Q: The target is a pentapeptide repeat-containing protein from Pseudonocardiaceae.

Target sequence: MEFLQCRGIGWQLELAQAQDVFVEDSRLDYAVLRIEKVKGHLVLSGCSLREAVITGDVSNVLFTDCDLTGAEFQATRAAGCDLRGSELTGARGLLTLRGATLDASQASSAAAAIVTDAGLLLGD

Starting minibinder sequence: VSNELVLNFGFDAGDFSEADARALSNAFRRLQQISDPDRRERMARDIEDIAREFLREYRRRRQ

In silico complex, binder last:
């Protein structure tokens, strides 16, 4: 199943059993993605997910070159989830992504987000 | 087209496709659920910019 160049602003998507779902170059700002189970591939590539809410089991989900600015993660499982290449500035709930992969280029934005999620205040 | 778009920018009722109007309405519903005033204000500006973009594209396709 392929979603190409979709304008899904504010969409609510429930993926009860995702199998080989590919979302490409789509605008999903403020969307809510509820993922119960991935059976095969779930890949979001080149998507805008600004302020989106992503909940559920994100194990093995790929977010490739996505804009996740201000996105909120409420993951129940995240083993094998891959966020490399994606923008994470202001993201929330990164502590729910145990087992997900980041790269070094994301380190500063991810660290700030994690510190804030832990309840620490970032001073001047 | 939702009343929020009309009130903020004077959009006409036929300014958007049905799909675009639905997407913007969903975004406005999400906006009402944000309690943090700074996040609400940023989101409202983003929705406004998105609505202007959708309007420009829709008008171009009808010329």

A: The structures and binding effects that follow are computed rather than measured, so they may be mistaken.

Q: In the first round, would F54L be expected to raise or lower binding relative to the starting design?

A: Lower it, most likely. Phe54, on the binder's third helix, rests against the target's Arg7 and Ile9. With leucine there, the binder cannot be placed reliably on the target. A broad, flat ring may cover those side chains better than leucine can. The starting design remains the incumbent.

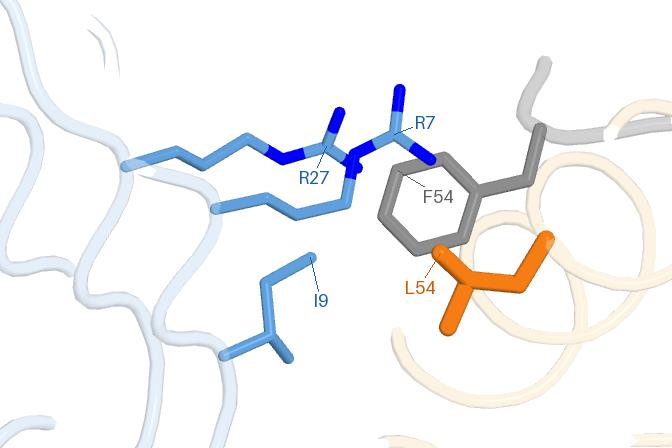
F54L is shown near the target's Arg7, Ile9 and Arg27, with the old side chain gray, the new one orange and target residues blue. Here and below, any dashes link polar atoms that lie close in one sampled model; the text goes by what most predictions agree on, which may be fewer bonds.

Q: True or false: R39L with E57R would boost predicted affinity.

A: False; predicted affinity goes down. On the binder's third helix, Arg39 forms a salt bridge with the target's Glu51, though it also lies near the target's like-charged Arg92. The binder's Glu57 pairs with the target's Arg7. The variant has no dependable bound structure, and giving up both charge pairs may outweigh any repulsion relieved. Neither swap is kept.

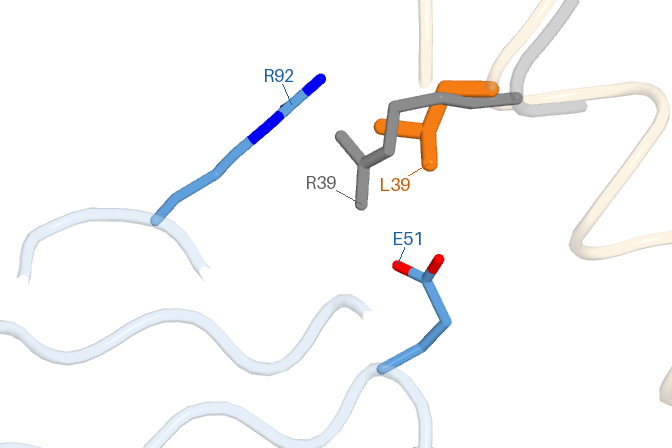
R39L is overlaid on the earlier pose beside the target's Glu51 and Arg92.

Q: Would M43I be a gain or a loss for modelled binding?

A: A predicted gain. Met43, on the binder's third helix, leans on the target's Tyr30, while isoleucine touches both that ring and the target's Glu51. The stiffer, branched side chain may fit more snugly. Elsewhere, the binder's Ala23 eases away from the target's Ile9, and its Ile50 from the target's Arg27. M43I joins the incumbent.

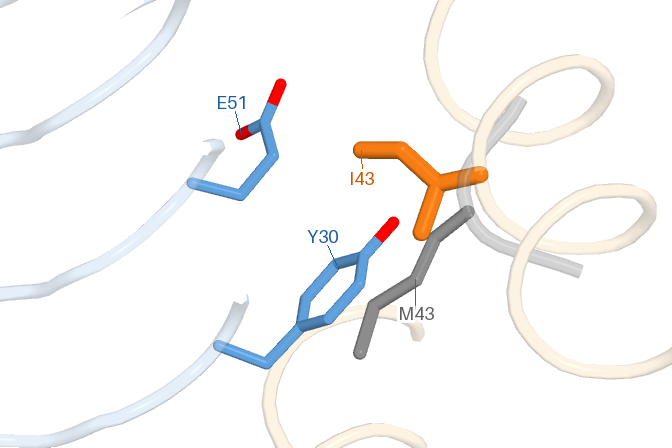
M43I appears with the target's Tyr30 and Glu51.

Q: Relative to this new incumbent, would E53D with F54D be expected to raise or lower binding?

A: Lower it sharply, most likely. The binder's Glu53 forms a salt bridge with the target's Arg27, and its Phe54 covers the target's Arg7 and Ile9. After the swaps, no convincing complex emerges. A shorter acid may reach the arginine poorly, and a charge is a poor substitute for a ring against isoleucine, but the effects cannot be separated. Both are dropped.

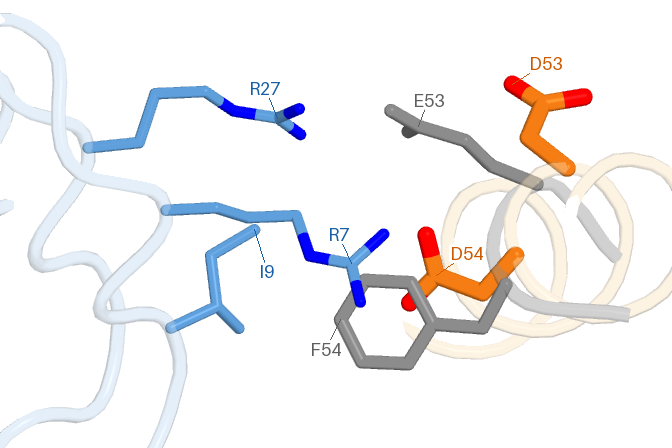
F54D and E53D are overlaid on the earlier pose with the target's Arg7, Ile9 and Arg27.

Q: True or false: D20H with A27L is predicted to strengthen binding.

A: False; computed affinity falls steeply. On the binder's second helix, Asp20 pairs with the target's Arg7, and Ala27 sits against the target's Tyr30. The variant's placement is uncertain, so the cause could be the missing negative charge, an awkwardly fitting leucine, or both. The incumbent stays.

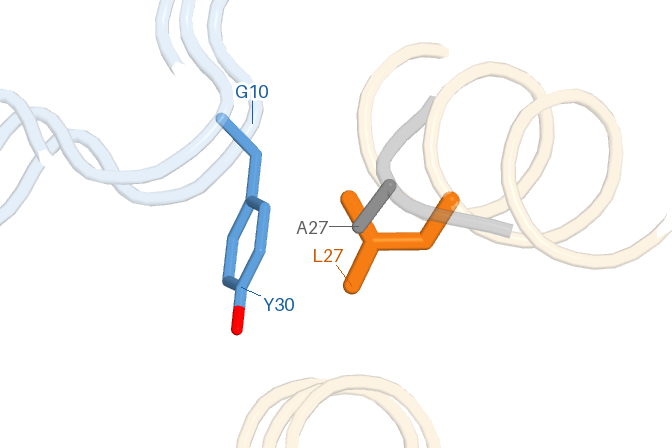
A27L is shown by the target's Gly10 and Tyr30.

Q: Is F54Y a gain or a loss?

A: A loss, as modelled. Tyrosine adds only a hydroxyl to the binder ring that meets the target's Arg7 and Ile9, yet the binding arrangement becomes unclear. Since leucine also fares worse, this spot seems to prefer an aromatic ring without a polar tip. Phenylalanine stays.

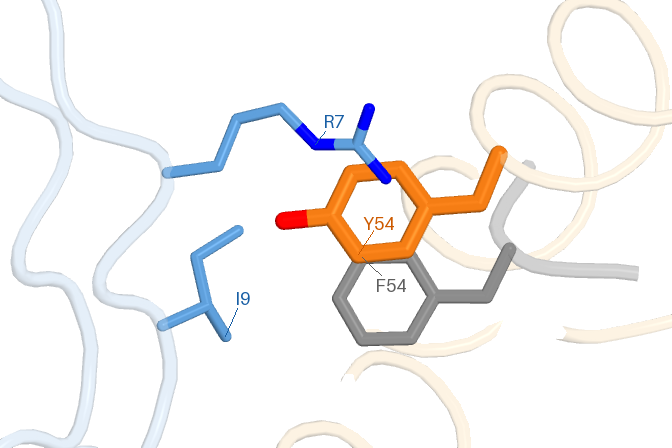
F54Y appears beside the target's Arg7 and Ile9.

Q: Which way would A27K with R61H move predicted binding?

A: Far down, most likely. The binder's Ala27 touches the target's Tyr30, while its Arg61, on the third helix, lies near the target's Arg7. Histidine could ease that repulsion, but lysine puts a long, charged side chain where a methyl group meets a ring. Without a trustworthy structure of the variant, that explanation is tentative. Neither swap carries forward.

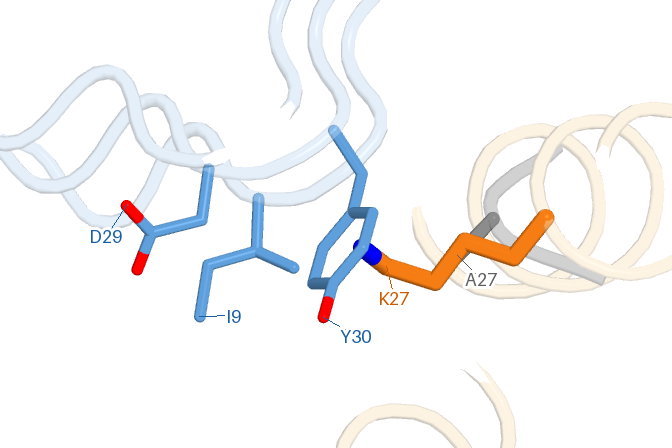
A27K is overlaid on the earlier pose near the target's Ile9, Asp29 and Tyr30.

Q: True or false: A23N with A27I would boost computed affinity.

A: True, predicted affinity goes up a great deal. On the binder's second helix, Ala23 only grazes the target's Ile9 and Gly10, whereas asparagine settles against Gly10. The binder's Ile27 keeps alanine's contact with the target's Tyr30 and also reaches Gly10, although the binder's Asn26 stops resting on that glycine. Glycine leaves the backbone exposed, and the larger side chains plausibly fill the space above it. The swaps share the credit and enter the incumbent.

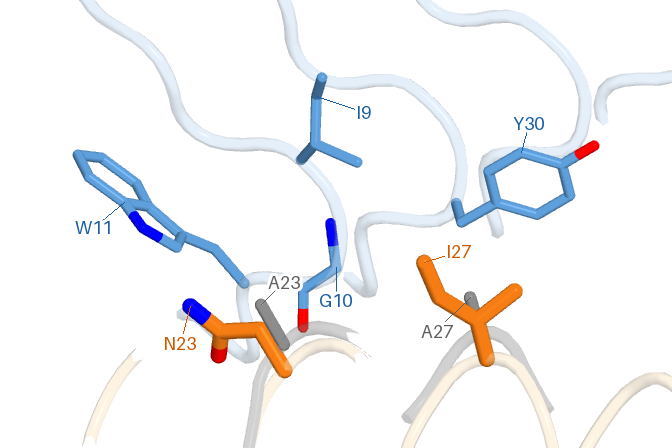
A27I and A23N are shown with the target's Ile9, Gly10, Trp11 and Tyr30.

Q: Would E53H with E57L be a gain or a loss?

A: A large predicted loss. The binder's Glu53 and Glu57 form salt bridges with the target's Arg27 and Arg7, respectively. With both acids gone, the binder finds no clear seat, which suggests that this arginine patch needs negative partners. The incumbent holds.

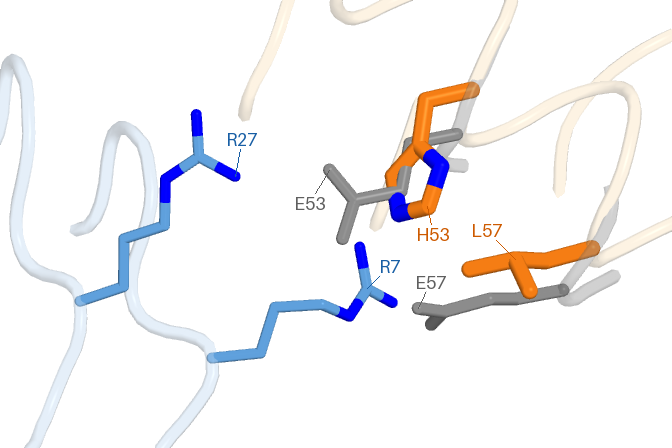
E53H and E57L appear with the target's Arg7 and Arg27.

Q: Is E57I alone predicted to raise or lower binding?

A: Lower it greatly, by the prediction. Isoleucine still touches the target's Arg7 but cannot replace the salt bridge. The binder's Arg30 gains a contact with the target's Tyr30, while its Ile43 loses touch with the target's Glu51. This lone swap points to charge as what matters at binder position 57, and it is discarded.

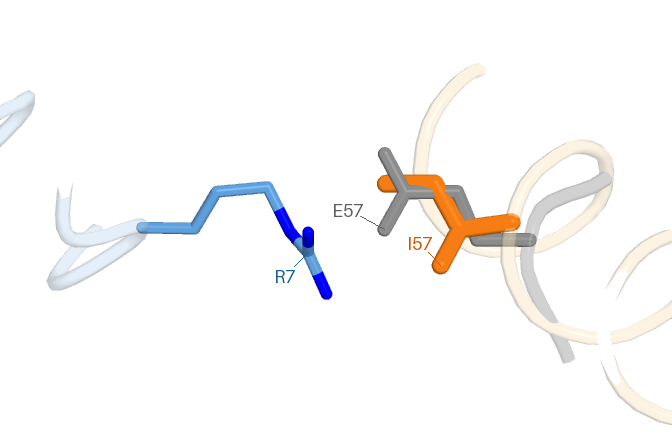
E57I is shown next to the target's Arg7.

Q: True or false: R30M with E57D is expected to improve affinity.

A: True, modelled affinity rises. Arg30, on the binder's second helix, hydrogen-bonds to the target's backbone at Tyr30 and Glu51. Methionine instead lies against that tyrosine, and its flexible, sulfur-bearing chain generally suits aromatic rings. The binder's Asp57, though shorter than glutamate, preserves the salt bridge to the target's Arg7. Either swap could supply the gain, and the incumbent takes both.

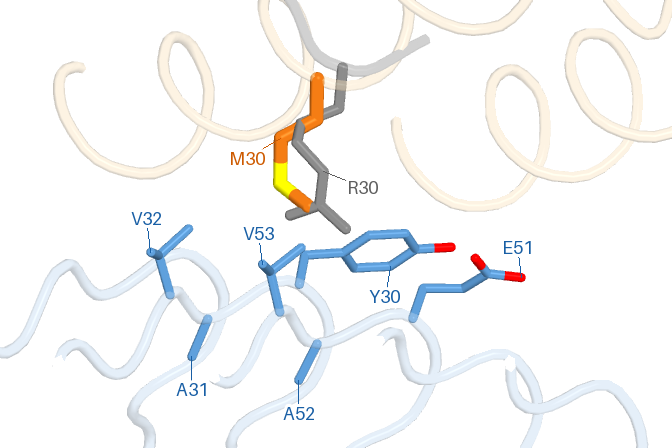
R30M appears among the target's Tyr30, Ala31, Val32, Glu51, Ala52 and Val53.

Q: Is D38E with E48R a gain or a loss?

A: Neither one; predicted binding is about level. Both positions are on the binder's third helix and make no lasting contact with the target before or after, which may be why even a charge reversal matters little. The incumbent is unchanged.

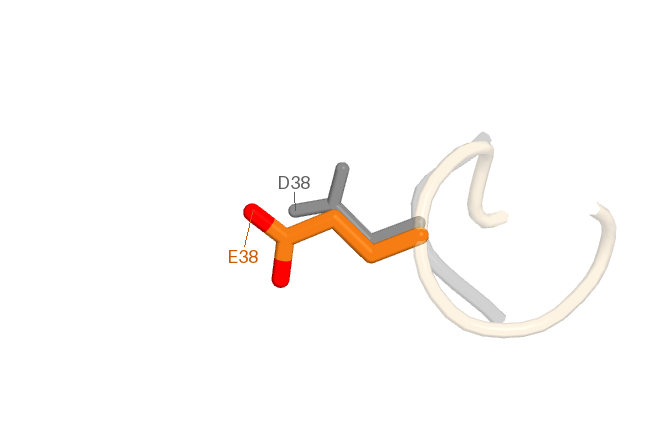
D38E is shown with no target residue close enough to draw.

Q: Would L7A with S35T be expected to raise or lower binding?

A: Neither; it is predicted to stay about the same. The binder's Leu7 is on the first helix and its Ser35 is in a loop. Neither they nor their replacements engage the target steadily, and the swaps are left behind.

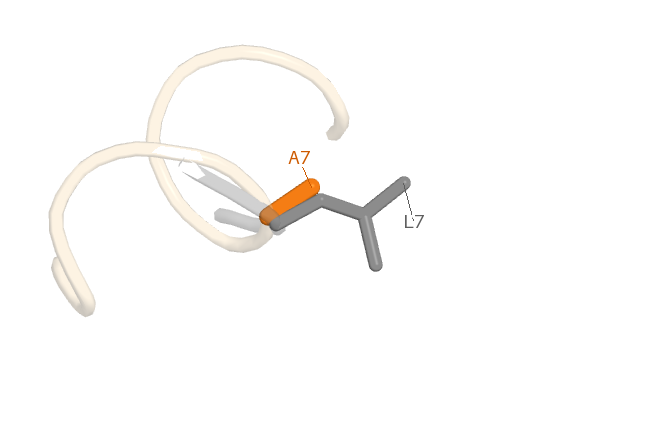
L7A appears without any target residue near enough to include.

Q: True or false: F16Y with R42V would boost predicted affinity.

A: False; computed affinity drops. Arg42, on the binder's third helix, forms a salt bridge with the target's Glu51, while valine makes no sustained contact. The binder's loop position 16 has no steady hold on the target with either ring. The lost bridge is the likelier cause, though this round does not isolate it. The incumbent stands.

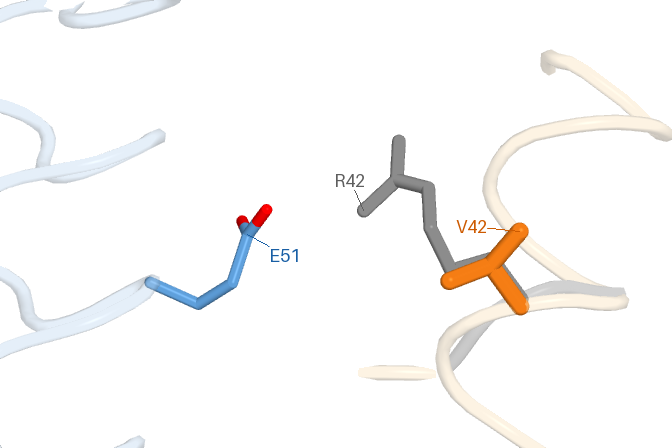
R42V is shown beside the target's Glu51.

Q: Would N23M with N26L be a gain or a loss?

A: A heavy loss in predicted binding. In the incumbent, Asn23 rests on the target's Gly10, while the binder's Asn26 hydrogen-bonds to that glycine's backbone and touches the target's Gln12. The variant has no well-defined placement. Exposed backbone may favor small amides, and leucine's side chain cannot supply the hydrogen bond. Both asparagines stay.

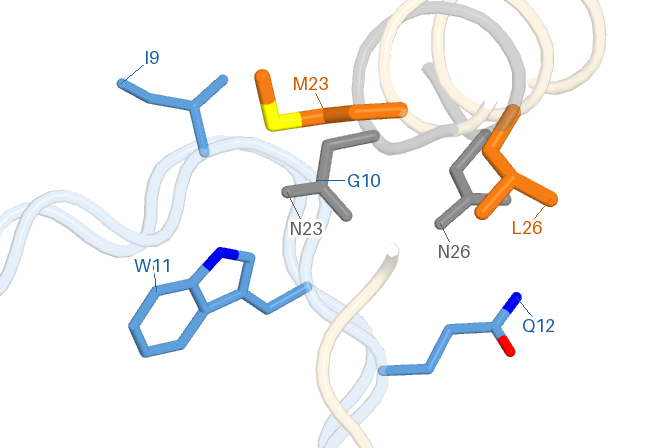
N23M and N26L appear with the target's Ile9, Gly10, Trp11 and Gln12.

Q: Is I27L with E53D predicted to raise or lower binding?

A: Lower it substantially, most likely. The binder's Leu27 keeps contact with the target's Tyr30 but loses Gly10, and its Asn26 loses the hydrogen bond to that glycine. The binder's Asp53 only brushes the target's Arg7 and Arg27, with the salt bridge gone. Both swaps conserve chemical character, so branching and reach appear to matter, in unknown proportion. Neither is adopted.

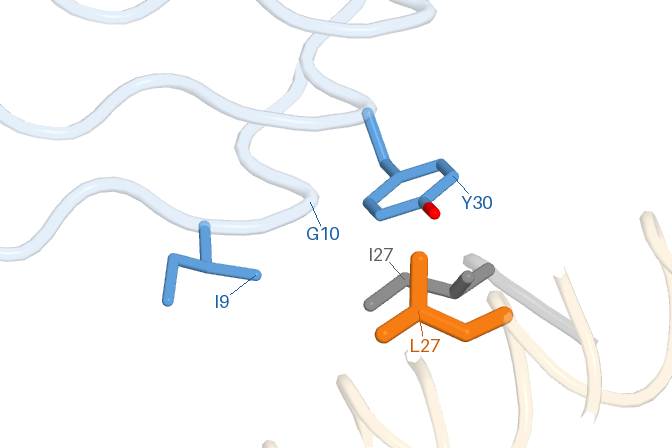
I27L is shown with the target's Ile9, Gly10 and Tyr30.

Q: True or false: N23Y with R39N is expected to strengthen binding.

A: False; predicted affinity falls a long way. The binder's Asn23 sits against the target's Gly10, and its Arg39 pairs with the target's Glu51. Tyrosine may be too bulky, and asparagine lacks the charge for that pairing, but the variant's structure is too uncertain to tell. The incumbent remains.

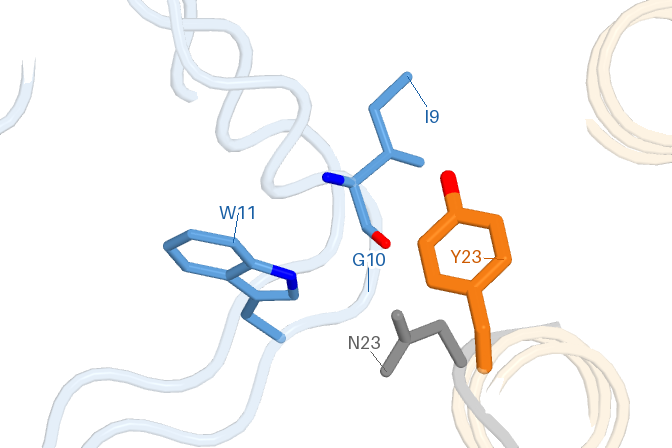
N23Y is overlaid on the earlier pose by the target's Ile9, Gly10 and Trp11.

Q: Which design comes out best overall?

A: The one carrying A23N, A27I, R30M, M43I and E57D. It is predicted to bind far better than the start, with a confidently modelled interface.

Its sequence: VSNELVLNFGFDAGDFSEADARNLSNIFRMLQQISDPDRRERIARDIEDIAREFLRDYRRRRQ

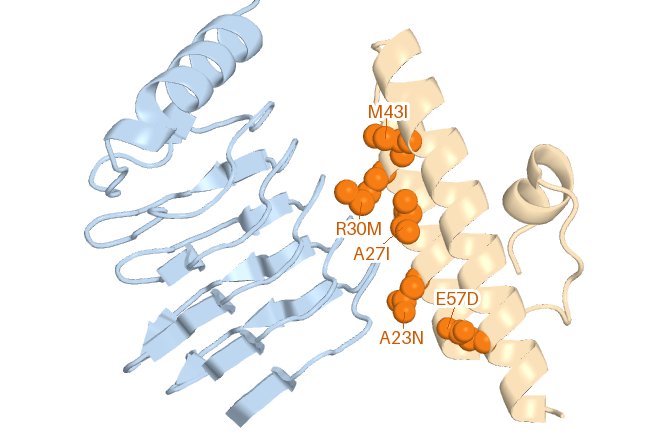
The whole final complex is shown with the target pale blue, the binder pale orange and the side chains that differ from the start as orange spheres.

Q: What does this target want from a binder?

A: The predictions favor a close-fitting, largely nonpolar core with complementary charges around it. The binder's Ile27, Met30, Ile43 and Ile50 gather around the target's Tyr30, to which the binder's Asp46 adds a hydrogen bond. Phenylalanine at binder position 54 covers the target's Arg7 and Ile9, and asparagines at binder positions 23 and 26 suit the exposed backbone at the target's Gly10.

Around that core, the favored design sets Asp20 and Asp57 against the target's Arg7, the longer acid Glu53 against the target's Arg27, and Arg39 and Arg42 against the target's Glu51.

The clearest things to avoid in the binder are leucine or tyrosine at 54 and losing the acid at 57. Paired swaps also argue, less directly, against leucine or lysine at 27, shortening or neutralizing Glu53, bulkier and less polar residues at 23 and 26, and removing the charges at 20, 39 or 42. Swaps confined to positions without steady target contact are predicted to change little.